# Tuning a minibinder against a PUA-like domain

The target was the rRNA small subunit methyltransferase F RNA-binding PUA-like domain-containing protein from Candidatus Woesearchaeota archaeon.

Target sequence: MSGLRNLKVLKSKEVKEIKQLIEKQFGAVVEGNLVFFLNTKENKIFISNQDIGLINFNDFNVNSIGLYLGELYNNEFRPSVEGAQLIAKTATKNILEVSREEALQYLQGKDIEKQTELQGFIILKCGSDIIGSTRKKEGKLLNFFPKQRRLPESVA

Starting minibinder: DEEDADFYQDVEDEDGREFVVYVKDDKLSVRPADSDEPILTIDNASYDKDTRTLTVNGETLKLDDVDGEVVGALFFVADGEPYPLEFIANN

Modelled complex:
Amino acid sequence: MSGLRNLKVLKSKEVKEIKQLIEKQFGAVVEGNLVFFLNTKENKIFISNQDIGLINFNDFNVNSIGLYLGELYNNEFRPSVEGAQLIAKTATKNILEVSREEALQYLQGKDIEKQTELQGFIILKCGSDIIGSTRKKEGKLLNFFPKQRRLPESVA
Amino acid sequence: DEEDADFYQDVEDEDGREFVVYVKDDKLSVRPADSDEPILTIDNASYDKDTRTLTVNGETLKLDDVDGEVVGALFFVADGEPYPLEFIANN
């Protein structure tokens, strides 16, 4: 079969492995009767509370497959913005508070110059708001905020 | 065999298990290839022969895009396991 398959429905063992990564990294529990999907080209994980559904392999955007949770990367899980918000509800570690100025820079697509002892993927919090996720590299917190959602720099 | 079905396709899951998916009387049924009994029946399903469009619970999949190509899947959960059944385009 040589067609372009963009999506895989994950079986219970694969779902357990992803949940174990999330628990190990953030001390968090993803609750619910959920079906997990993998975008095979981008290693992106989506979740849905539907147990029956129809999937279009040629146009990912027309599928009603639920919430984008995050991306698998080298045996680690990088939460999306919405995934970070979900995970943060029960997370017990790897949450980092940032200032309002740091949060604005992140939302504008910039890396944050900030020191931390935390390792691996980190969920960023500003007050009660979960901003997204990051990873430390060369003394900076990397920007993973989606390009199409970024705040403009030139508009005050 | 499901005579008078609006839609009929032999399908395999990703482990090579063979099933039949058919649509008749506004119901989609899934049965193992070697059984006369459906393991799943969905009341909110239809197939439009004119547009070659399968509808399941309000979601649509058009089956006449590229002949012979896999265009989508029905997934369902049975016995705690998800089953993706892939559909091939037809002309």

Every structure and binding effect described here was computed, and none was measured.

## Step 1

Replacing the binder's threonine 60 with proline and phenylalanine 76 with isoleucine was computed to be unfavorable, so the starting design remained the running best. Phe76 had rested against target Ile52, while Thr60 only grazed target Leu54. The variant could not be placed reliably on the target. Proline may have disturbed its strand, or the aromatic ring may have been missed.

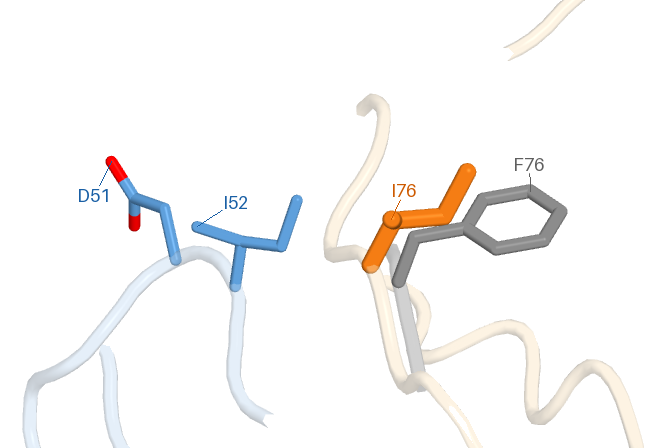
Phenylalanine 76 to isoleucine, with the old side chain in gray, the new one in orange, and target Asp51 and Ile52 in blue. Only one of the repeated predictions is pictured each time, with dashes for its possible hydrogen bonds; the description keeps to bonds found in a majority of the models.

## Step 2

Glutamate 14 to aspartate and isoleucine 88 to valine were together computed to be favorable, and both were carried forward. Glu14 had leaned on target Lys8, whereas the shorter Asp14 formed a salt bridge with target Lys11. Position 88 made no lasting contact in either form. The new charge pair was a plausible source of the gain, though it was not tested alone.

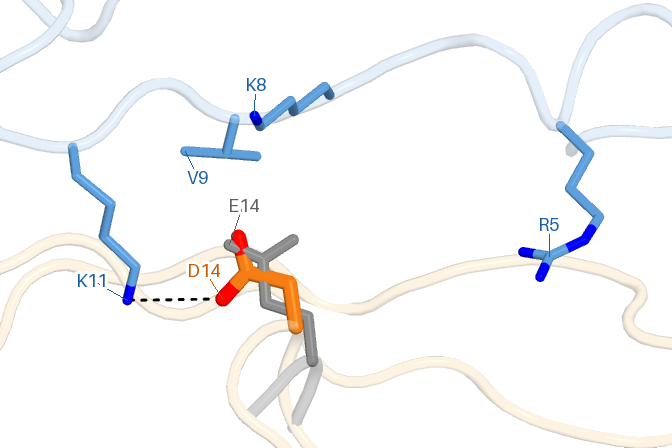
Glutamate 14 to aspartate, near target Arg5, Lys8, Val9 and Lys11.

## Step 3

Next came glutamate 69 to phenylalanine with phenylalanine 75 to proline, a pair computed to be strongly unfavorable. Glu69 had merely brushed target Met1, but Phe75 had nestled among target residues including Val35, Phe37 and Ile55, with a backbone hydrogen bond to target Gly53. No dependable complex emerged. Proline lacks both the aromatic ring and a backbone NH, so it probably undermined packing and strand pairing at once.

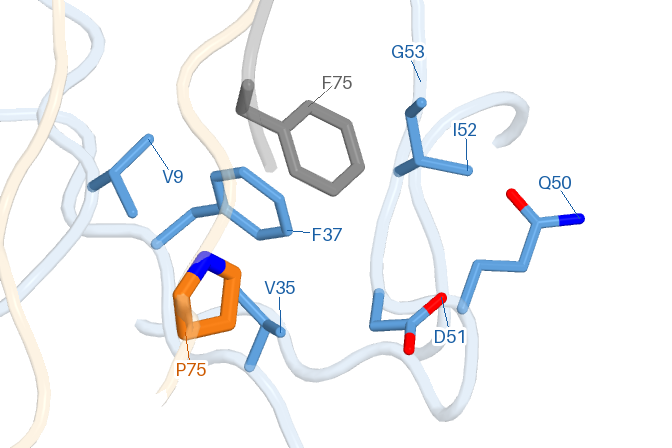
Phenylalanine 75 to proline, overlaid on the earlier pose beside target Val35, Phe37, Ile52 and Gly53.

## Step 4

Isoleucine 42 to tyrosine plus glutamate 59 to glutamine was computed to be favorable and became the running best. Tyr42 kept the contact with target Ile52. Gln59 preserved a hydrogen bond to the backbone of target Leu54 while shifting its packing to target Gly53.

Nearby, binder Val56 reached target Ile52, and binder Asn57 gained hydrogen bonds to target Gln50 and the Ile52 backbone, although binder Pro82 left target Val9. A closer fit around Ile52 may have explained the gain, but neither replacement could be credited separately.

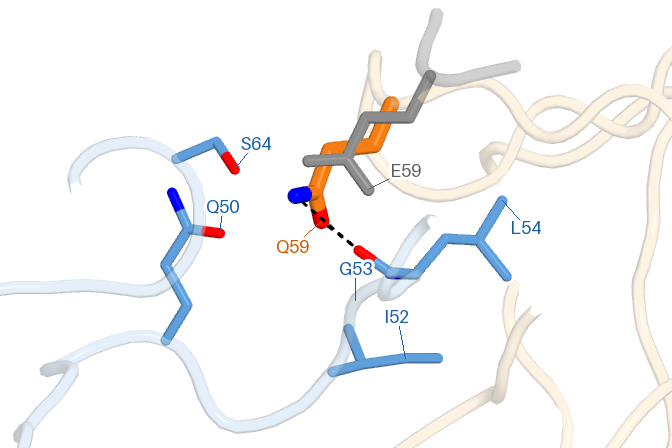
Glutamate 59 to glutamine, with target Gln50, Ile52, Gly53 and Leu54.

## Step 5

Tyrosine 42 to alanine and leucine 61 to valine were computed to be unfavorable. Ala42 scarcely reached target Ile52, which the tyrosine had covered. Val61 still met target Asn56 and also touched target Leu54, while neighboring contacts rearranged. Uncovering the hydrophobic Ile52 seemed the likelier cost.

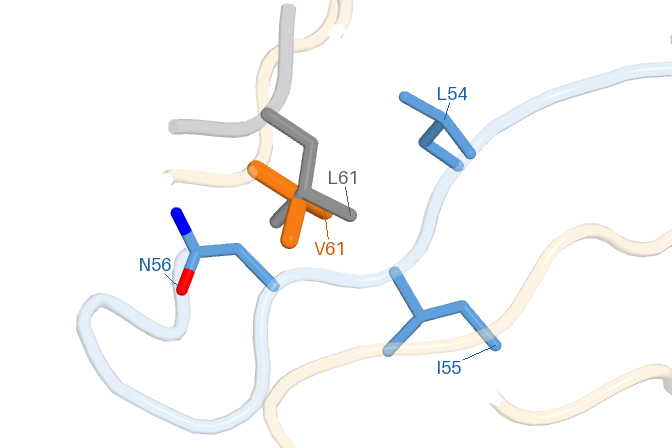
Leucine 61 to valine, beside target Leu54, Ile55 and Asn56.

## Step 6

Changing the binder's leucine 54 to arginine and proline 82 to methionine was computed to be highly unfavorable. Binder Leu54 had lain against the target's own Leu54, and Pro82 against target Lys11. The variant's position on the target was uncertain. A charge beside a hydrophobic patch could have been responsible, as could the loss of proline's rigidity.

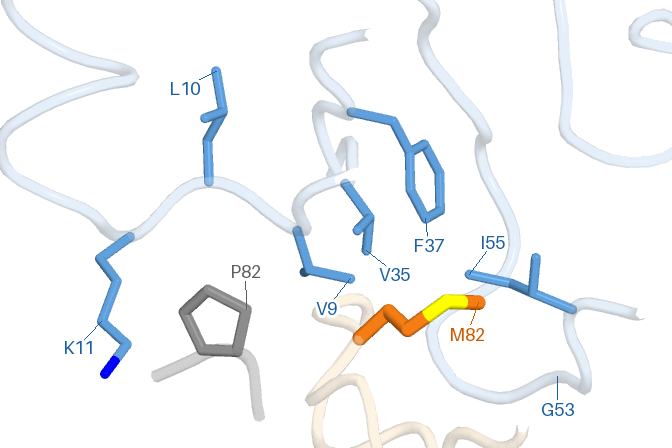
Proline 82 to methionine, superimposed on the earlier pose with target Val9, Leu10 and Lys11.

## Step 7

Glycine 72 to alanine, paired with glutamate 81 to aspartate, was computed to be unfavorable. Like the glycine, Ala72 only skimmed the target around Ile55 and Phe57, and Asp81 retained the hydrogen bond to target Ser12. These local contacts did not explain the result. Among the shifts elsewhere, hydrogen bonds disappeared between binder Asn57 and target Gln50, and between binder Asp65 and target Asn58.

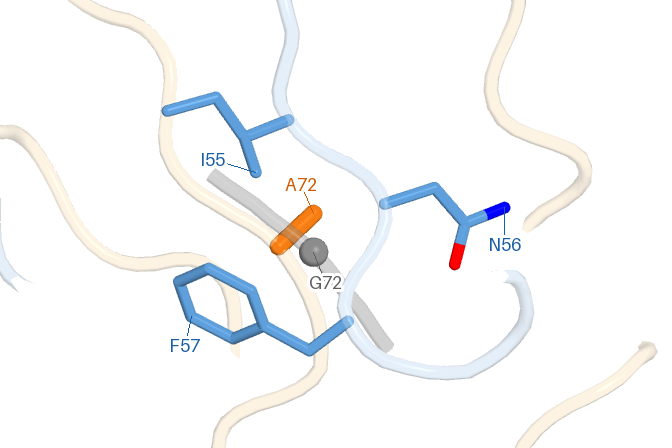
Glycine 72 to alanine, next to target Ile55, Asn56 and Phe57.

## Step 8

Glycine 72 to alanine returned alongside phenylalanine 75 to isoleucine, and the combination was computed to be strongly unfavorable. Ala72 again made only glancing contact. Ile75 kept the backbone bond to target Gly53 and still met target Val35, Phe37 and Ile55, but lost the ring's packing against target Ile52 and Gly53. This suggested that a smaller, branched hydrophobe filled the site poorly, although Ala72 may have added to the penalty.

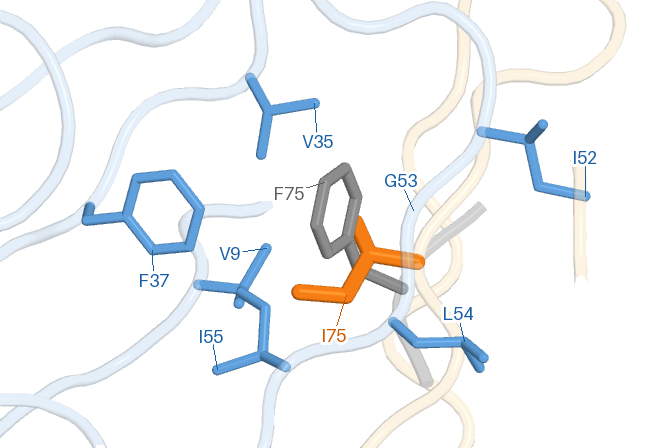
Phenylalanine 75 to isoleucine, among target Val35, Phe37, Ile52, Gly53 and Ile55.

## Step 9

On its own, valine 66 to alanine was computed to be roughly neutral and was not kept. Neither side chain at this loop position had a persistent contact with the target, which fitted the lack of effect.

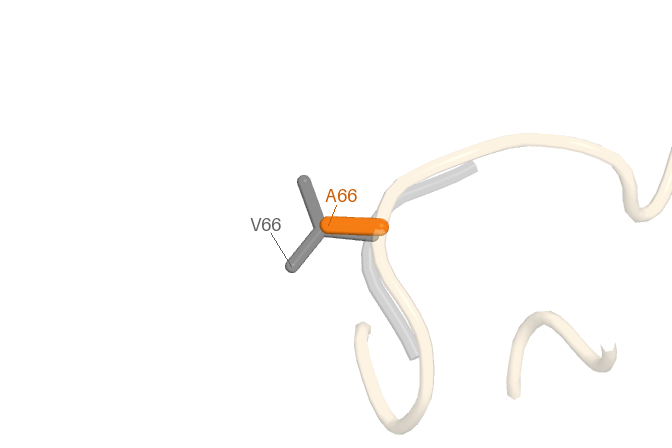
Valine 66 to alanine, with no target residue close enough to draw.

## Step 10

Leucine 40 to tyrosine with glutamate 81 to lysine was computed to be unfavorable. Tyr40 settled against target Ile52, which the leucine had hardly reached, but binder Asn57 lost its hydrogen bonds to target Gln50 and Ile52. Lys81 gave up the bond to target Ser12. The lost polar contacts may have outweighed the added packing, and a positive charge near target Lys11 was unlikely to help.

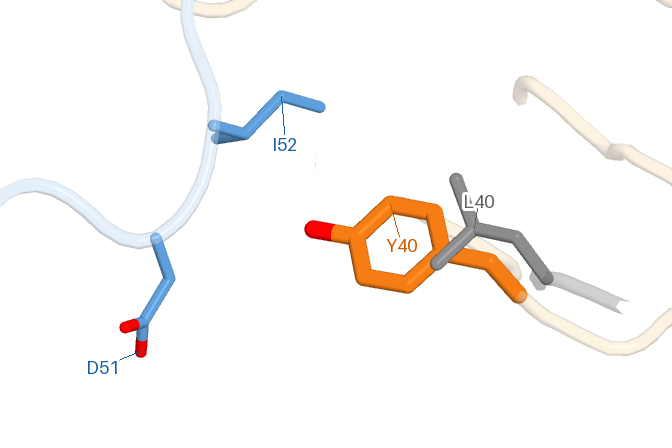
Leucine 40 to tyrosine, beside target Asp51 and Ile52.

## Step 11

The effect of valine 77 to arginine and phenylalanine 87 to isoleucine was computed to be very unfavorable. Val77 had both touched target Asp51 and paired with its backbone, while Phe87 lay at the fringe of target Leu54. Arginine might seem a natural partner for aspartate, yet no convincing bound arrangement was found. Its bulk may have upset the strand pairing, or Phe87 may have supported the binder's fold.

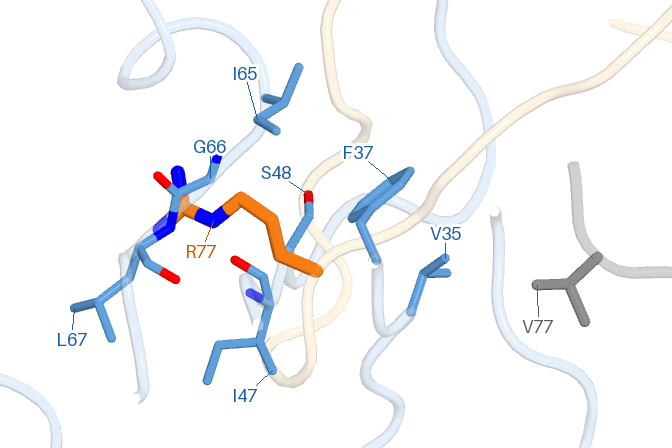
Valine 77 to arginine, laid over the earlier pose with target Val35, Phe37, Ile47 and Ser48.

## Step 12

Aspartate 15 to alanine and glutamate 81 to arginine were computed to be strongly unfavorable. Asp15's salt bridge to target Lys11 and Glu81's hydrogen bond to target Ser12 vanished, and neither new residue found a stable partner. Binder Asn57 also let go of target Gln50 and Ile52. As in step 10, the result suggested that the surface around Lys11 preferred acidic neighbors.

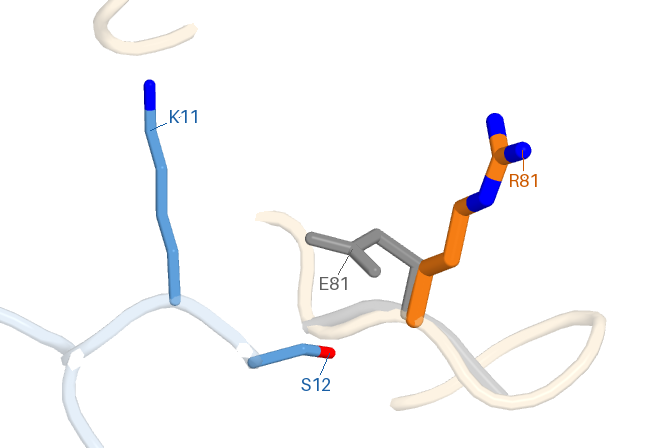
Glutamate 81 to arginine, near target Lys11 and Ser12.

## Step 13

When glutamine 59 to leucine accompanied valine 77 to asparagine, the result was computed to be highly unfavorable. Leucine's side chain could not reproduce Gln59's hydrogen bond to the backbone of target Leu54. Asparagine, which suits strands less well than valine, may have loosened the pairing with target Asp51. With no trustworthy model of the complex, either explanation remained possible.

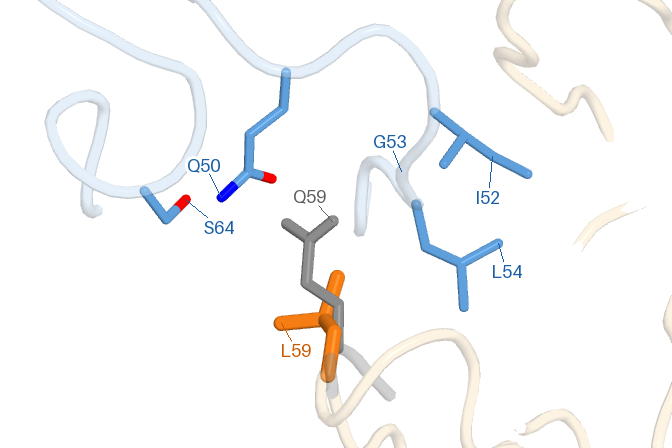
Glutamine 59 to leucine, overlaid on the earlier pose near target Ile52, Gly53 and Leu54.

## Step 14

Proline 84 to methionine was computed to be favorable, giving a new running best. Pro84 had contacted only target Val9, whereas Met84 stretched across target Leu7, Lys8, Val9 and Phe37. Binder Pro82 also regained target Val9, and binder Gln59 packed against target Leu54.

Here the credit belonged to a single replacement. The long, flexible side chain probably covered hydrophobic surface beyond proline's reach, and removing proline from a strand may have helped too.

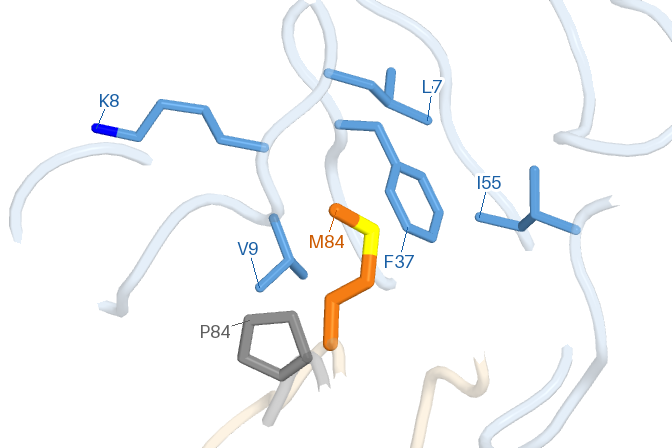
Proline 84 to methionine, with target Leu7, Lys8, Val9 and Phe37.

## Step 15

Glutamate 86 to asparagine was computed to make little difference, so the running best stood. Glu86 had rested on target Phe57, which the shorter Asn86 only brushed. Binder Met84 picked up a contact with that same ring, perhaps compensating.

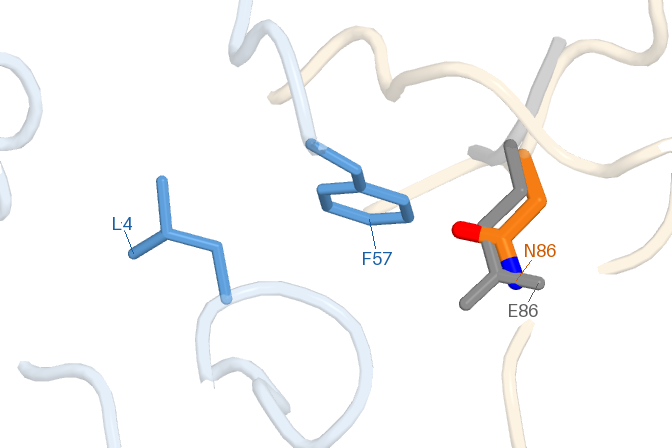
Glutamate 86 to asparagine, beside target Leu4 and Phe57.

## Step 16

A lone replacement, leucine 74 to lysine, was computed to be strongly unfavorable. Leu74 had spanned target Ile52 and Leu54, and the variant had no well-defined placement on the target. Burying a charged amine against those hydrophobic side chains would be costly, the most likely reason for the drop.

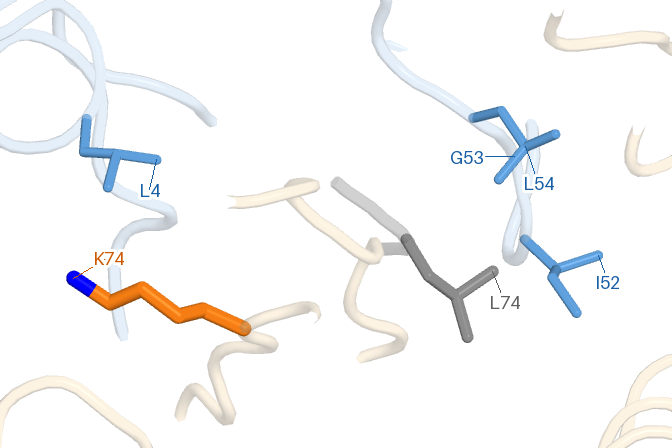
Leucine 74 to lysine, superimposed on the earlier pose with target Ile52, Gly53 and Leu54.

## Step 17

Together, phenylalanine 76 to leucine and glutamate 86 to leucine were computed to be very unfavorable. The old residues had touched target Ile52 and Phe57 respectively, and the new complex was too uncertain to interpret. Position 86 had tolerated asparagine, while step 1 had also lost ground with Phe76 removed. Suspicion therefore fell on the missing ring, though it was never replaced alone.

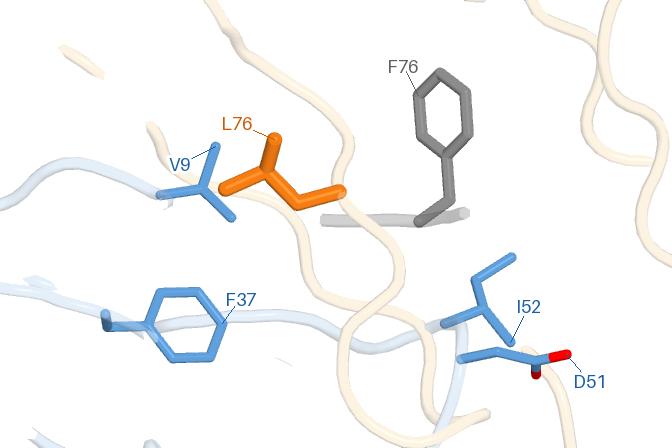
Phenylalanine 76 to leucine, laid over the earlier pose with target Val9, Phe37, Asp51 and Ile52.

## Step 18

Changing the binder's leucine 54 to alanine was computed to be about neutral and was not carried forward. Ala54 largely withdrew from target Leu54, as did the packing from binder Gln59, while binder Leu61 came into contact with it. A large side chain thus appeared dispensable here, suggesting that step 6 had suffered from the arginine or from the replacement of Pro82.

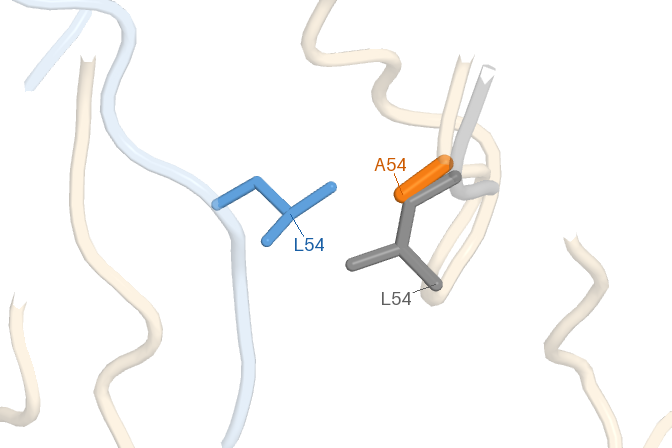
The binder's leucine 54 to alanine, opposite target Leu54.

## The resulting design

The overall best came from step 14. It carried glutamate 14 to aspartate, isoleucine 42 to tyrosine, glutamate 59 to glutamine, proline 84 to methionine and isoleucine 88 to valine. It was computed to be far more favorable than the start, with a confidently modelled interface.

Final sequence: DEEDADFYQDVEDDDGREFVVYVKDDKLSVRPADSDEPILTYDNASYDKDTRTLTVNGQTLKLDDVDGEVVGALFFVADGEPYMLEFVANN

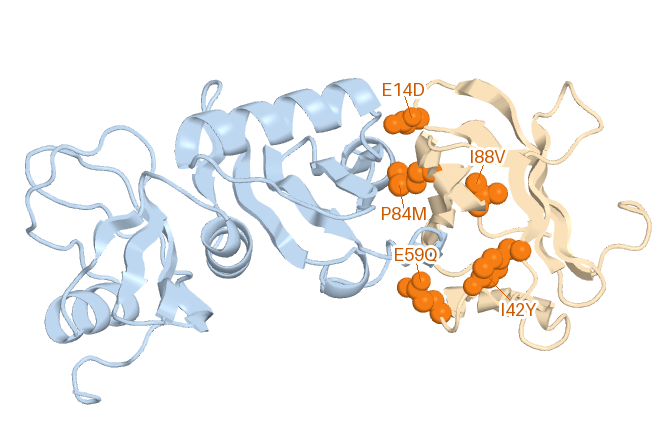
The whole final complex, with the target in pale blue, the binder in pale orange and the side chains that differ from the start as orange spheres.

## What this target wanted from a binder

The predictions favored a binder strand paired with the target's backbone, joining binder Val71, Ala73, Phe75 and Val77 to target Phe57, Ile55, Gly53 and Asp51 respectively. Along it, they favored hydrophobic side chains: Leu74 across target Ile52 and Leu54, the Phe75 ring against target Val35, Phe37 and Ile55, Phe76 on target Ile52, and a compact valine at 77. Of these positions, only 74 was tested alone.

Beside that strand, the clearest predicted gain came from a long hydrophobe at binder position 84, reaching target Leu7, Val9 and Phe37. Paired replacements also pointed toward a bulky residue at 42 over target Ile52, and a glutamine at 59 bonding to the backbone of target Leu54. Acidic residues at binder positions 14, 15 and 81 appeared to suit target Lys11 and Ser12, although the salt bridges to Lys11 were not among the final model's contacts.

The predictions argued against proline or positive charge in the pairing strand, smaller substitutes for its aromatic rings, and basic residues at binder position 81. Trimming binder positions 54, 66 or 86 individually left predicted binding about the same.